Side-chain changes in a nanobody against an acyl carrier protein

The target was the acyl carrier protein of Micromonospora echinofusca.

Target sequence: MTGAAEGAEDSHQRILVALVRARGFPQADGDDDLLALGLTSLDLLQLGADIEKEFGVPVDLGVLLAAPSIDSLAGVLRGGAQDEAAAT

Starting nanobody, numbered sequentially along the chain: QVQLQESGGGLVQAGGSLRLSCAASEHDSNINVLGWFRQAPGKEREFVAAIFLGDGFKYYADSVKGRFTISRDNAKRTQYLQMSSLKPEDTAVYYCAAIRRRRSKRDTGPSYYWGQGTQVTVSS

This is the structural model for those sequences.
Amino acid sequence: MTGAAEGAEDSHQRILVALVRARGFPQADGDDDLLALGLTSLDLLQLGADIEKEFGVPVDLGVLLAAPSIDSLAGVLRGGAQDEAAAT
Amino acid sequence: QVQLQESGGGLVQAGGSLRLSCAASEHDSNINVLGWFRQAPGKEREFVAAIFLGDGFKYYADSVKGRFTISRDNAKRTQYLQMSSLKPEDTAVYYCAAIRRRRSKRDTGPSYYWGQGTQVTVSS
Repeated sequence: MTGAAEGAEDSHQRILVALVRARGFPQADGDDDLLALGLTSLDLLQLGADIEKEFGVPVDLGVLLAAPSIDSLAGVLRGGAQDEAAAT
Repeated sequence: QVQLQESGGGLVQAGGSLRLSCAASEHDSNINVLGWFRQAPGKEREFVAAIFLGDGFKYYADSVKGRFTISRDNAKRTQYLQMSSLKPEDTAVYYCAAIRRRRSKRDTGPSYYWGQGTQVTVSS
């Protein structure tokens, strides 16, 4: 039962996939690249705002453009969120 | 299959300028973003600049904003990175990229076309 064991770490991944799907990409999966899915510049700006609202971590287009997949982006956000919480 | 070739790198004094070029071997109508990335020794590859082909939107990393300009010549299938006010911290291998939109899950081609890289070294 791998899903249950990874629930806390996978919450970023699941939320990110849901955010991308809500932007009009209903077949997005964790292994997908955002640009390869066809997100426009506006989609990416809006996604960045959605992510910041959801996770409290600022995300600019450079971070989105550098990530090879939604899964990779989830890893970046988990690290950033932990670091900010610890610093406060 | 698209191949990218960078040129224009070299050694330059701080405060100087360079223009990088990146030529594509052929057209691919699914390419939707052109970009530049760089990698300094011992560091991860980082984003530098991009141009979105659908609307012409250009975006720059904060570290280069105001100093670097990305542009494109459609007729020559070439993108450019004009670099000015160069600093030693701009020293890196610069890679051009072309990012391809996938039309369906059945499309198994690469998402990114990458150049081989061109060295930029900025001395003080």

All structures here were predicted, and every binding outcome was computed from them rather than measured.

1. With R100F, the binder was predicted to hold the target about as tightly as the starting design, which remained the reference. In CDR3, Arg100 had only grazed target Ala36, and the phenylalanine merely brushed target Leu35 and Ala36, so the added hydrophobic surface found little use. Binder Tyr112 also lost its hydrogen bond to target Asp33.

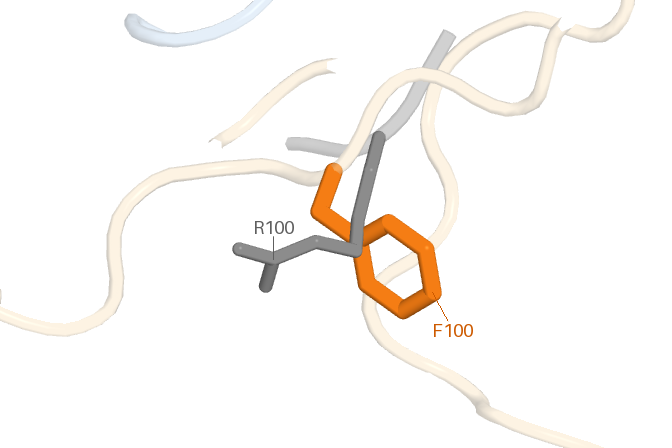
R100F, with no target residue near enough to draw; close-ups show old side chains in gray, new ones in orange and target residues in blue. Each close-up shows one of several predicted models, with close polar atoms joined by dashes; the discussion ignores those that don't recur across predictions.

2. Y112F seemed to hurt predicted binding. Binder Tyr112 had lain against target Asp33 and hydrogen-bonded to it. Without the hydroxyl, the ring made only a glancing contact with target Leu65. This suggested that the position wanted a polar group, although the same bond had vanished harmlessly in variant 1.

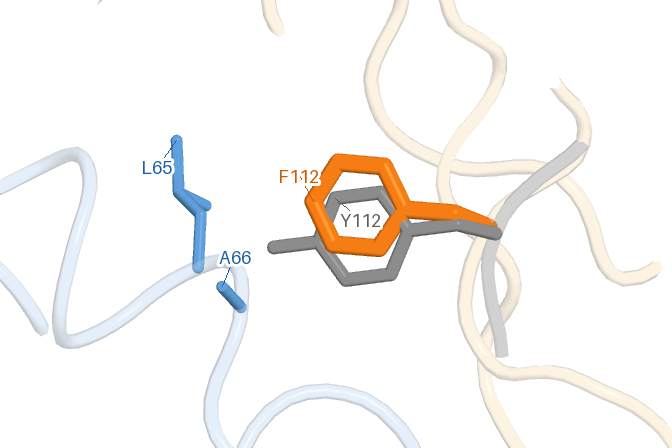
Y112F beside target Leu65 and Ala66, with the old binder laid onto the new pose.

3. The N32R, D55E, R103S variant was expected to bind more strongly, and it became the reference. In CDR2, the longer Glu55 kept the hydrogen bond to target Ser41 and added one to its backbone. Binder Arg32 gave up the asparagine's bond to the target Leu35 backbone, while position 103 had no steady contact either way. Binder Arg102 gained a salt bridge to target Asp32, and binder Tyr112 left target Asp33. No single change could be credited.

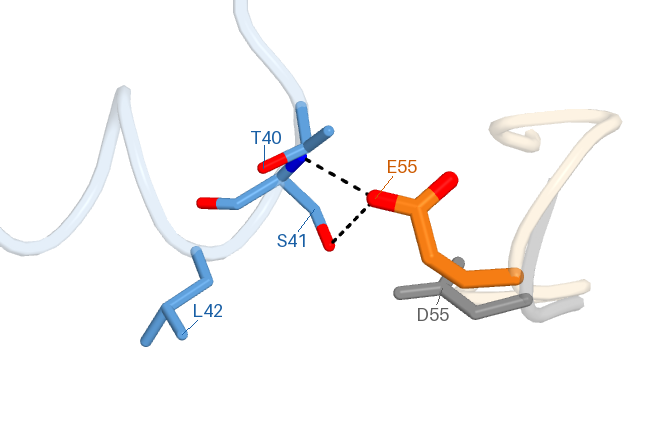
D55E with target Thr40, Ser41 and Leu42.

4. What F57N produced was much weaker predicted binding. Binder Phe57 had rested against target Ser41, and with asparagine there the nanobody could not be placed reliably, leaving no new contacts to interpret. The ring presumably helped to seat CDR2 in this particular background.

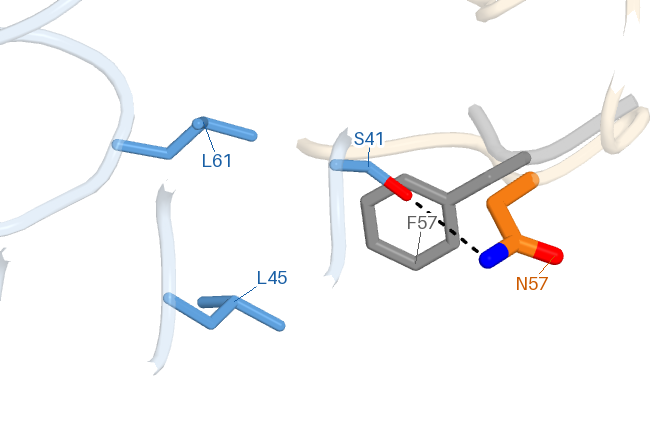
F57N with target Ser41, Leu45 and Leu61.

5. For R101K, the computed result was a loss relative to the reference. Lysine lay against target Gly38 as arginine had, but binder Arg102 lost its salt bridge to target Asp32, and binder Ser111 its hydrogen bond to target Asp33. Binder Phe52 also traded target Leu61 for Leu35. Since the charge was conserved, the cost was probably indirect.

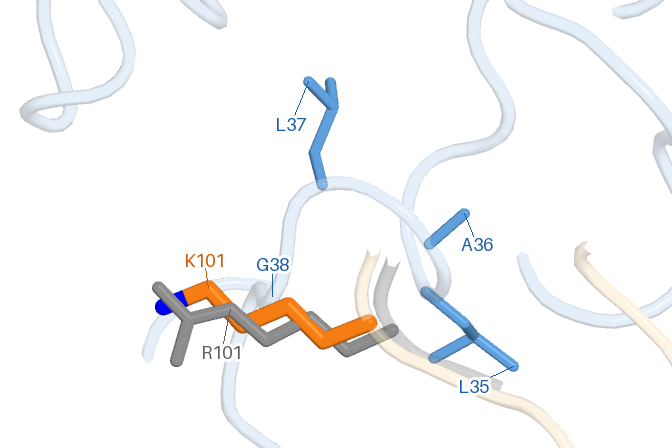
R101K with target Leu35, Ala36, Leu37 and Gly38.

6. With V33Y, F52L and F57Y, the binder was predicted to bind far less tightly. Binder Val33 had touched target Leu35, binder Phe57 had met target Ser41, and binder Phe52 had nestled among target Ser41, Leu44, Leu61 and Leu65. No dependable pose emerged afterwards. Reshaping three side chains may have spoiled the fit to this leucine-rich surface.

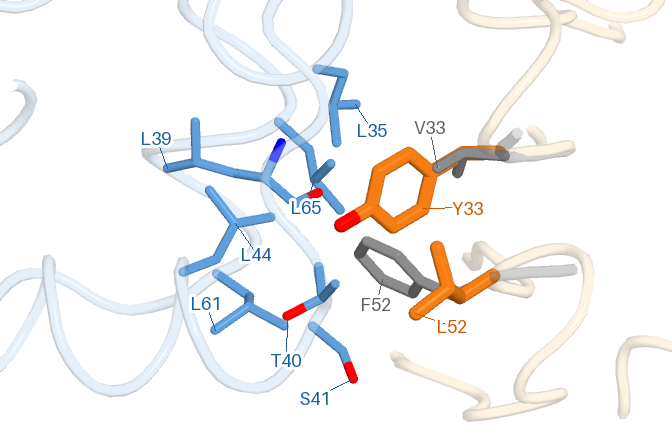
F52L and V33Y laid onto the earlier pose, with target residues including Leu35, Ser41, Leu44, Leu61 and Leu65.

7. Y112R seemed to help predicted binding and was carried forward. In the reference, Tyr112 had bonded to the target Leu65 backbone and leaned on target Pro68. Arginine kept that bond, added one to the target Ala67 backbone and formed a salt bridge with target Asp33. A guanidinium group can serve a carboxylate and backbone carbonyls at once, which plausibly outweighed losing the bridge between binder Arg102 and target Asp32.

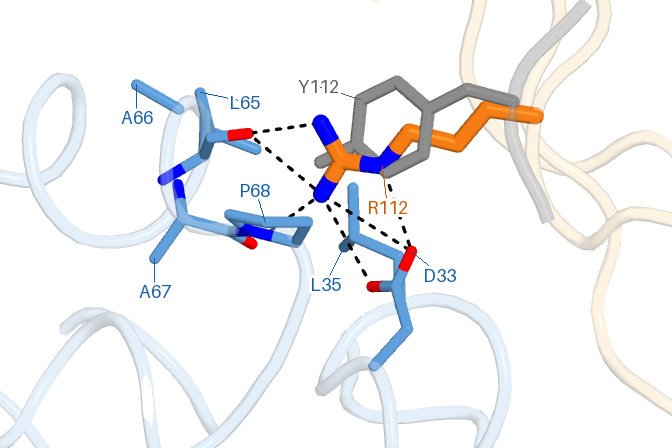
Y112R with target Asp33, Leu35 and Leu65 through Pro68.

8. The F52Y, I99L, R101Y variant was expected to bind more weakly than the reference. Binder Phe52 had contacted target Leu35, Thr40, Ser41, Leu44 and Leu65, whereas tyrosine kept only the two polar residues, perhaps because its hydroxyl suited the leucines poorly. Binder Leu99 still met target Leu35, and binder Tyr101 reached target Leu37 as well as Gly38. Binder Glu55 lost its bond to the target Ser41 backbone.

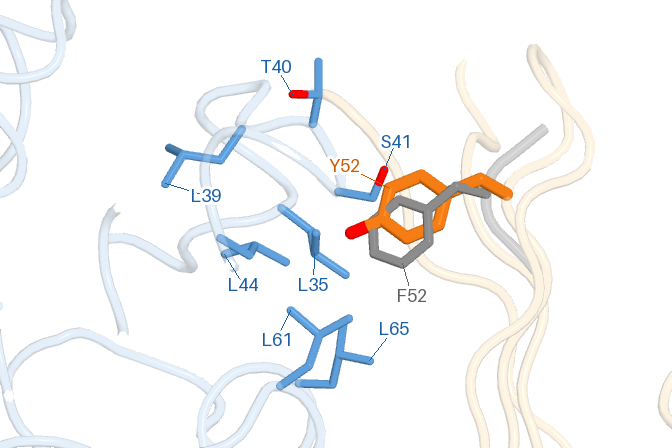
F52Y with target residues including Leu35, Thr40, Ser41, Leu44 and Leu65.

9. Together, E55M, Y59D and R100K produced much weaker modelled binding. Methionine could not replace the two hydrogen bonds from binder Glu55 to target Ser41. Binder Asp59 still met target Leu61, but set a charge against a hydrophobic side chain where a ring had been. Either could explain the loss. Binder Lys100, like the arginine, only skimmed target Leu35 and Ala36.

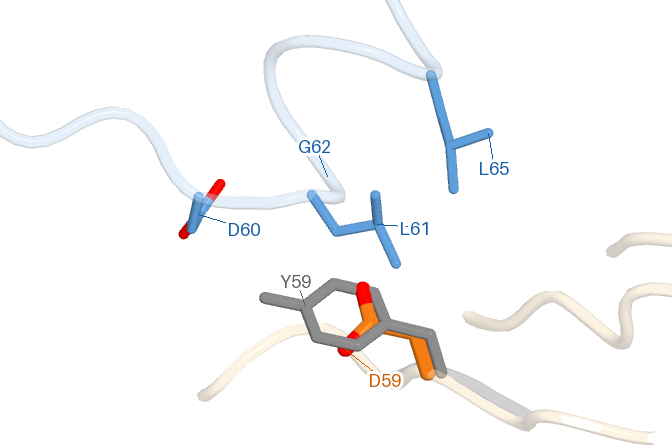
Y59D with target Asp60, Leu61, Gly62 and Leu65.

10. For F52Y, R101S and S111V, the prediction was a large loss relative to the reference. This time binder Tyr52 lost only target Leu44. Binder Ser101 gave up target Gly38 and scarcely reached Leu35 and Ala36. Binder Val111 lay against target Asp33 and Ala36 without the serine's hydrogen bond to Asp33, and covering a carboxylate with a nonpolar group may have been costly.

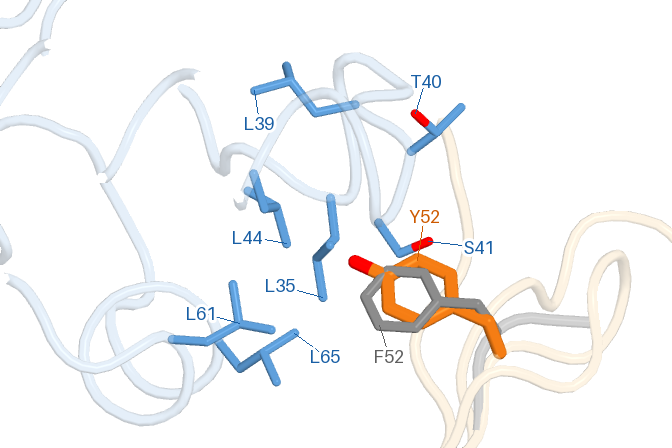
F52Y amid target residues including Leu35, Thr40, Ser41, Leu44 and Leu65.

11. With R101P, the modelled binder appeared to bind about as tightly, and the reference stayed. Proline sat against target Leu35 and Ala36 instead of Gly38, and the pose moved. Binder Val33 gained target Leu65, while binder Phe52 exchanged target Leu35 and Thr40 for Leu61. The trade seemed even, suggesting that position 101 did not need a charge.

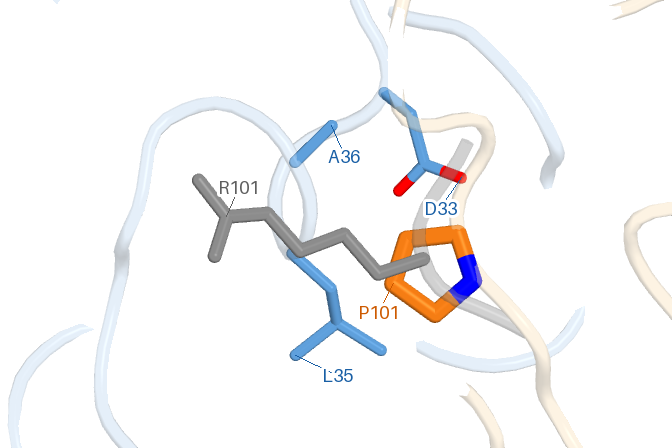
R101P with target Asp33, Leu35 and Ala36, the old binder laid onto the new pose.

12. F57L, R102K and R112I seemed to hurt predicted binding badly. Binder Ile112 touched target Ala66 but could make neither the arginine's salt bridge nor its hydrogen bonds. Binder Lys102 lost the main-chain bond to target Ala36, and binder Leu57 left target Leu61 and hardly reached Ser41. The pose shifted, and the new contacts elsewhere apparently could not replace these anchors.

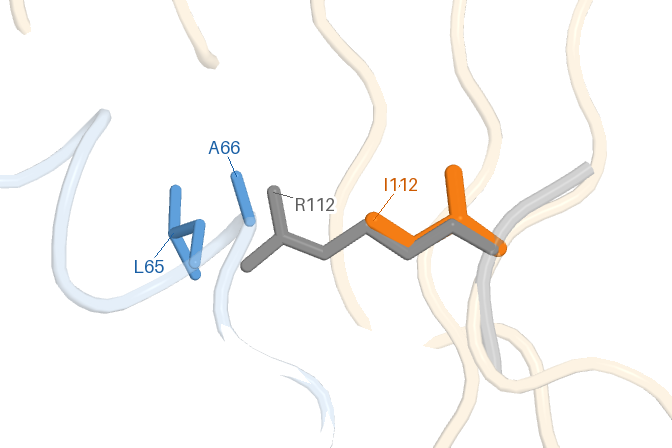
R112I with target Leu65 and Ala66, the old binder laid onto the new pose.

13. The F57K, I99L, S111R variant was expected to bind far more weakly than the reference. Binder Lys57 lost the ring's packing against target Ser41 and Leu61. Binder Leu99 added target Leu65 to its Leu35 contact, and binder Arg111 bonded to the target Asp31 backbone in place of Asp33. A charge near the target's leucines may have made Lys57 the liability, but it was not tested alone.

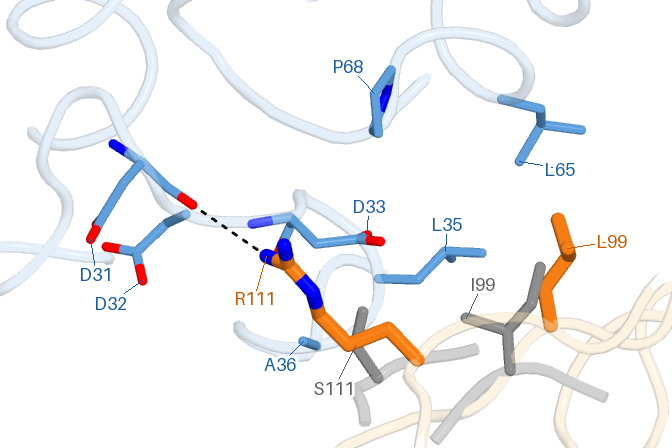
S111R and I99L with target residues including Asp31, Asp33, Leu35, Ala36 and Leu65.

14. What I99L, R100E and R112H produced was much weaker computed binding. Binder His112, shorter than arginine and mostly neutral, only grazed target Asp33, losing the salt bridge and both backbone bonds. Binder Glu100 brought a negative charge near that same aspartate, probably unfavorably. Binder Leu99 again added target Leu65 without rescuing the variant.

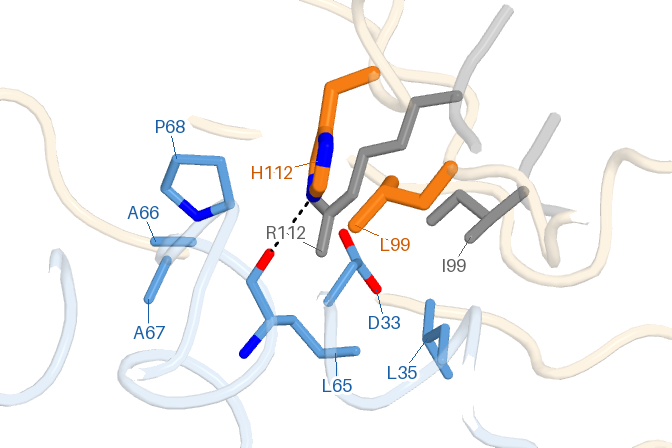
R112H and I99L with target Asp33, Leu35 and Leu65 through Pro68.

15. For F57N, R101P and S104K, the predicted result was a gain, and this variant became the reference. Binder Ser104 had made no steady contact, but lysine formed salt bridges with Asp29 and Asp32 in the target's acidic loop. Binder Pro101 moved from target Gly38 to Leu35 and Ala36, the pose shifted, and binder Asn57 hydrogen-bonded to target Ser41 in place of the ring's packing. Alone, F57N had been very damaging in an earlier background and R101P neutral. The new pose may have accommodated the asparagine while the lysine added attraction, though their shares could not be separated.

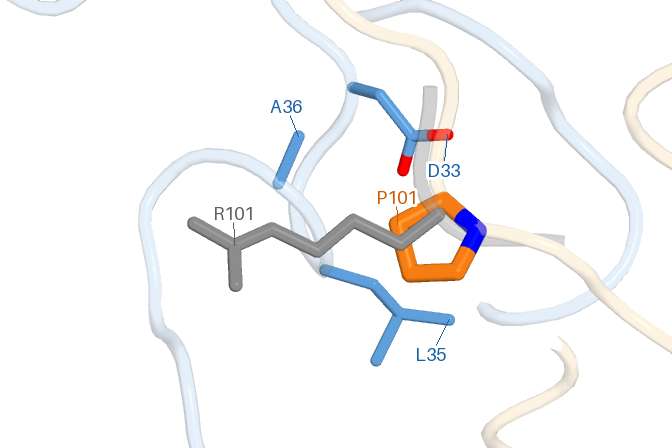
R101P beside target Asp33, Leu35 and Ala36, the old binder laid onto the new pose.

16. With E55N, I99Y and P101V, the binder was predicted to bind far less tightly. Binder Asn55 kept one hydrogen bond to target Ser41 but lost the backbone one. Where binder Ile99 had leaned on target Leu65, tyrosine bonded to its backbone and met target Leu35. Binder Val101 left target Leu35 and Ala36 for Gly38. The pose moved and several older contacts returned, suggesting that the arrangement suited to binder Asn57 had been undone.

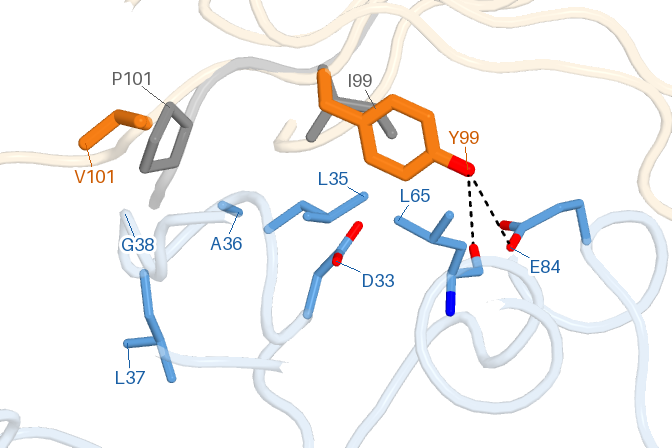
P101V and I99Y with target residues including Leu35, Ala36, Gly38 and Leu65, the old binder laid onto the new pose.

17. Y59S, R102K and R112L seemed to hurt modelled binding. Binder Tyr59 had bonded to target Ser41 and covered Leu45 and Leu61, all of which serine scarcely reached. Binder Lys102 kept a main-chain bond to target Asp33 but lost the arginine's salt bridge to target Asp31 and its bonds to the Asp31 and Pro68 backbones, so charge alone did not preserve that network. Binder Leu112 retained only packing against target Ala66.

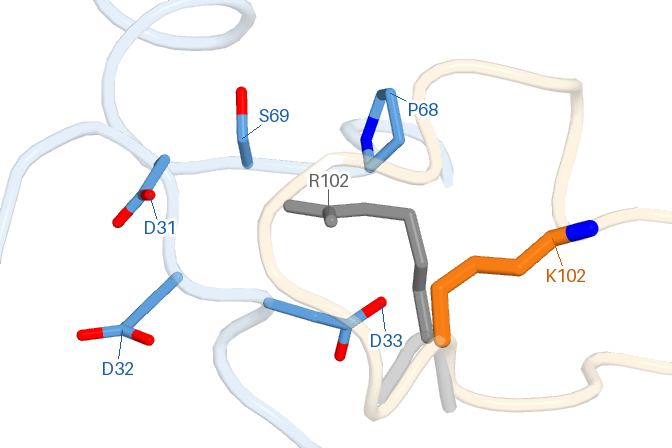
R102K with target Asp31, Asp32, Asp33, Pro68 and Ser69.

18. The R102P, S111N, R112Y variant was expected to bind far more weakly than the reference. Binder Pro102, lacking both guanidinium and backbone NH, simply rested on target Asp33. Binder Tyr112 bonded to the target Leu65 and Ala66 backbones but offered no salt bridge, and position 111 remained marginal. Binder Lys104 lost both its bridges, and new ones from binder Lys105 to target Asp29 and Asp31 apparently did not compensate.

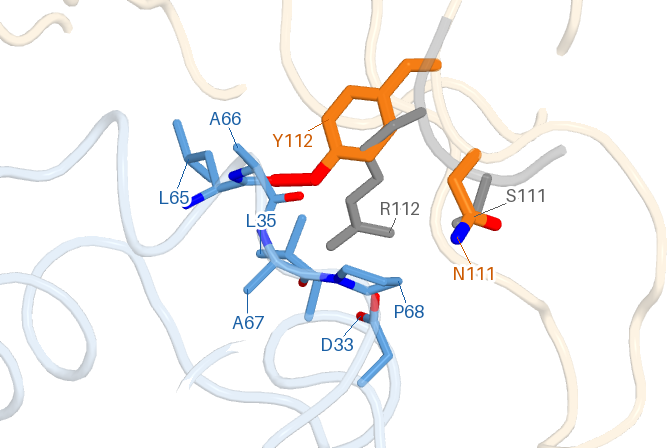
R112Y and S111N with target Asp33, Leu35 and Leu65 through Pro68.

The best design was variant 15, which carried N32R, D55E, F57N, R101P, R103S, S104K and Y112R. It was predicted to bind far better than the start, with a confidently modelled interface.

Final sequence: QVQLQESGGGLVQAGGSLRLSCAASEHDSNIRVLGWFRQAPGKEREFVAAIFLGEGNKYYADSVKGRFTISRDNAKRTQYLQMSSLKPEDTAVYYCAAIRPRSKKRDTGPSRYWGQGTQVTVSS

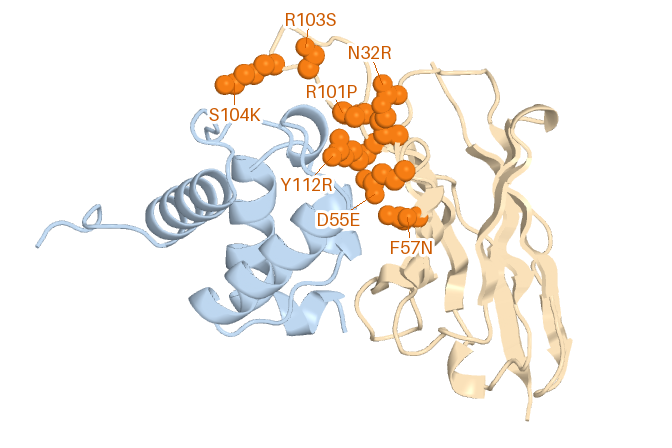
The final complex, with the target pale blue, the binder pale orange and side chains that differ from the start as orange spheres.

The predictions favored long, basic CDR3 side chains facing the target's acidic loop: binder Arg112 at target Asp33, binder Arg102 at target Asp31, and binder Lys104 at target Asp29 and Asp32. Both arginines also bonded to target backbone, though only Arg112 showed its benefit as a single change. Target Leu35, Leu44, Leu61 and Leu65 were best covered by nonpolar groups, with binder Phe52 central and Val33, Phe47, Ile99 and Pro101 in support. Target Ser41 called for hydrogen-bonding partners, supplied by binder Glu55, Asn57 and Tyr59.

The predictions went against variants that replaced binder Arg102, Arg112, Phe52 or Glu55, or put charges beside the target's leucines, although that evidence came from combined changes. They also favored judging a side chain in its context, since binder Asn57 fared very poorly in one background and belonged to the best design in another.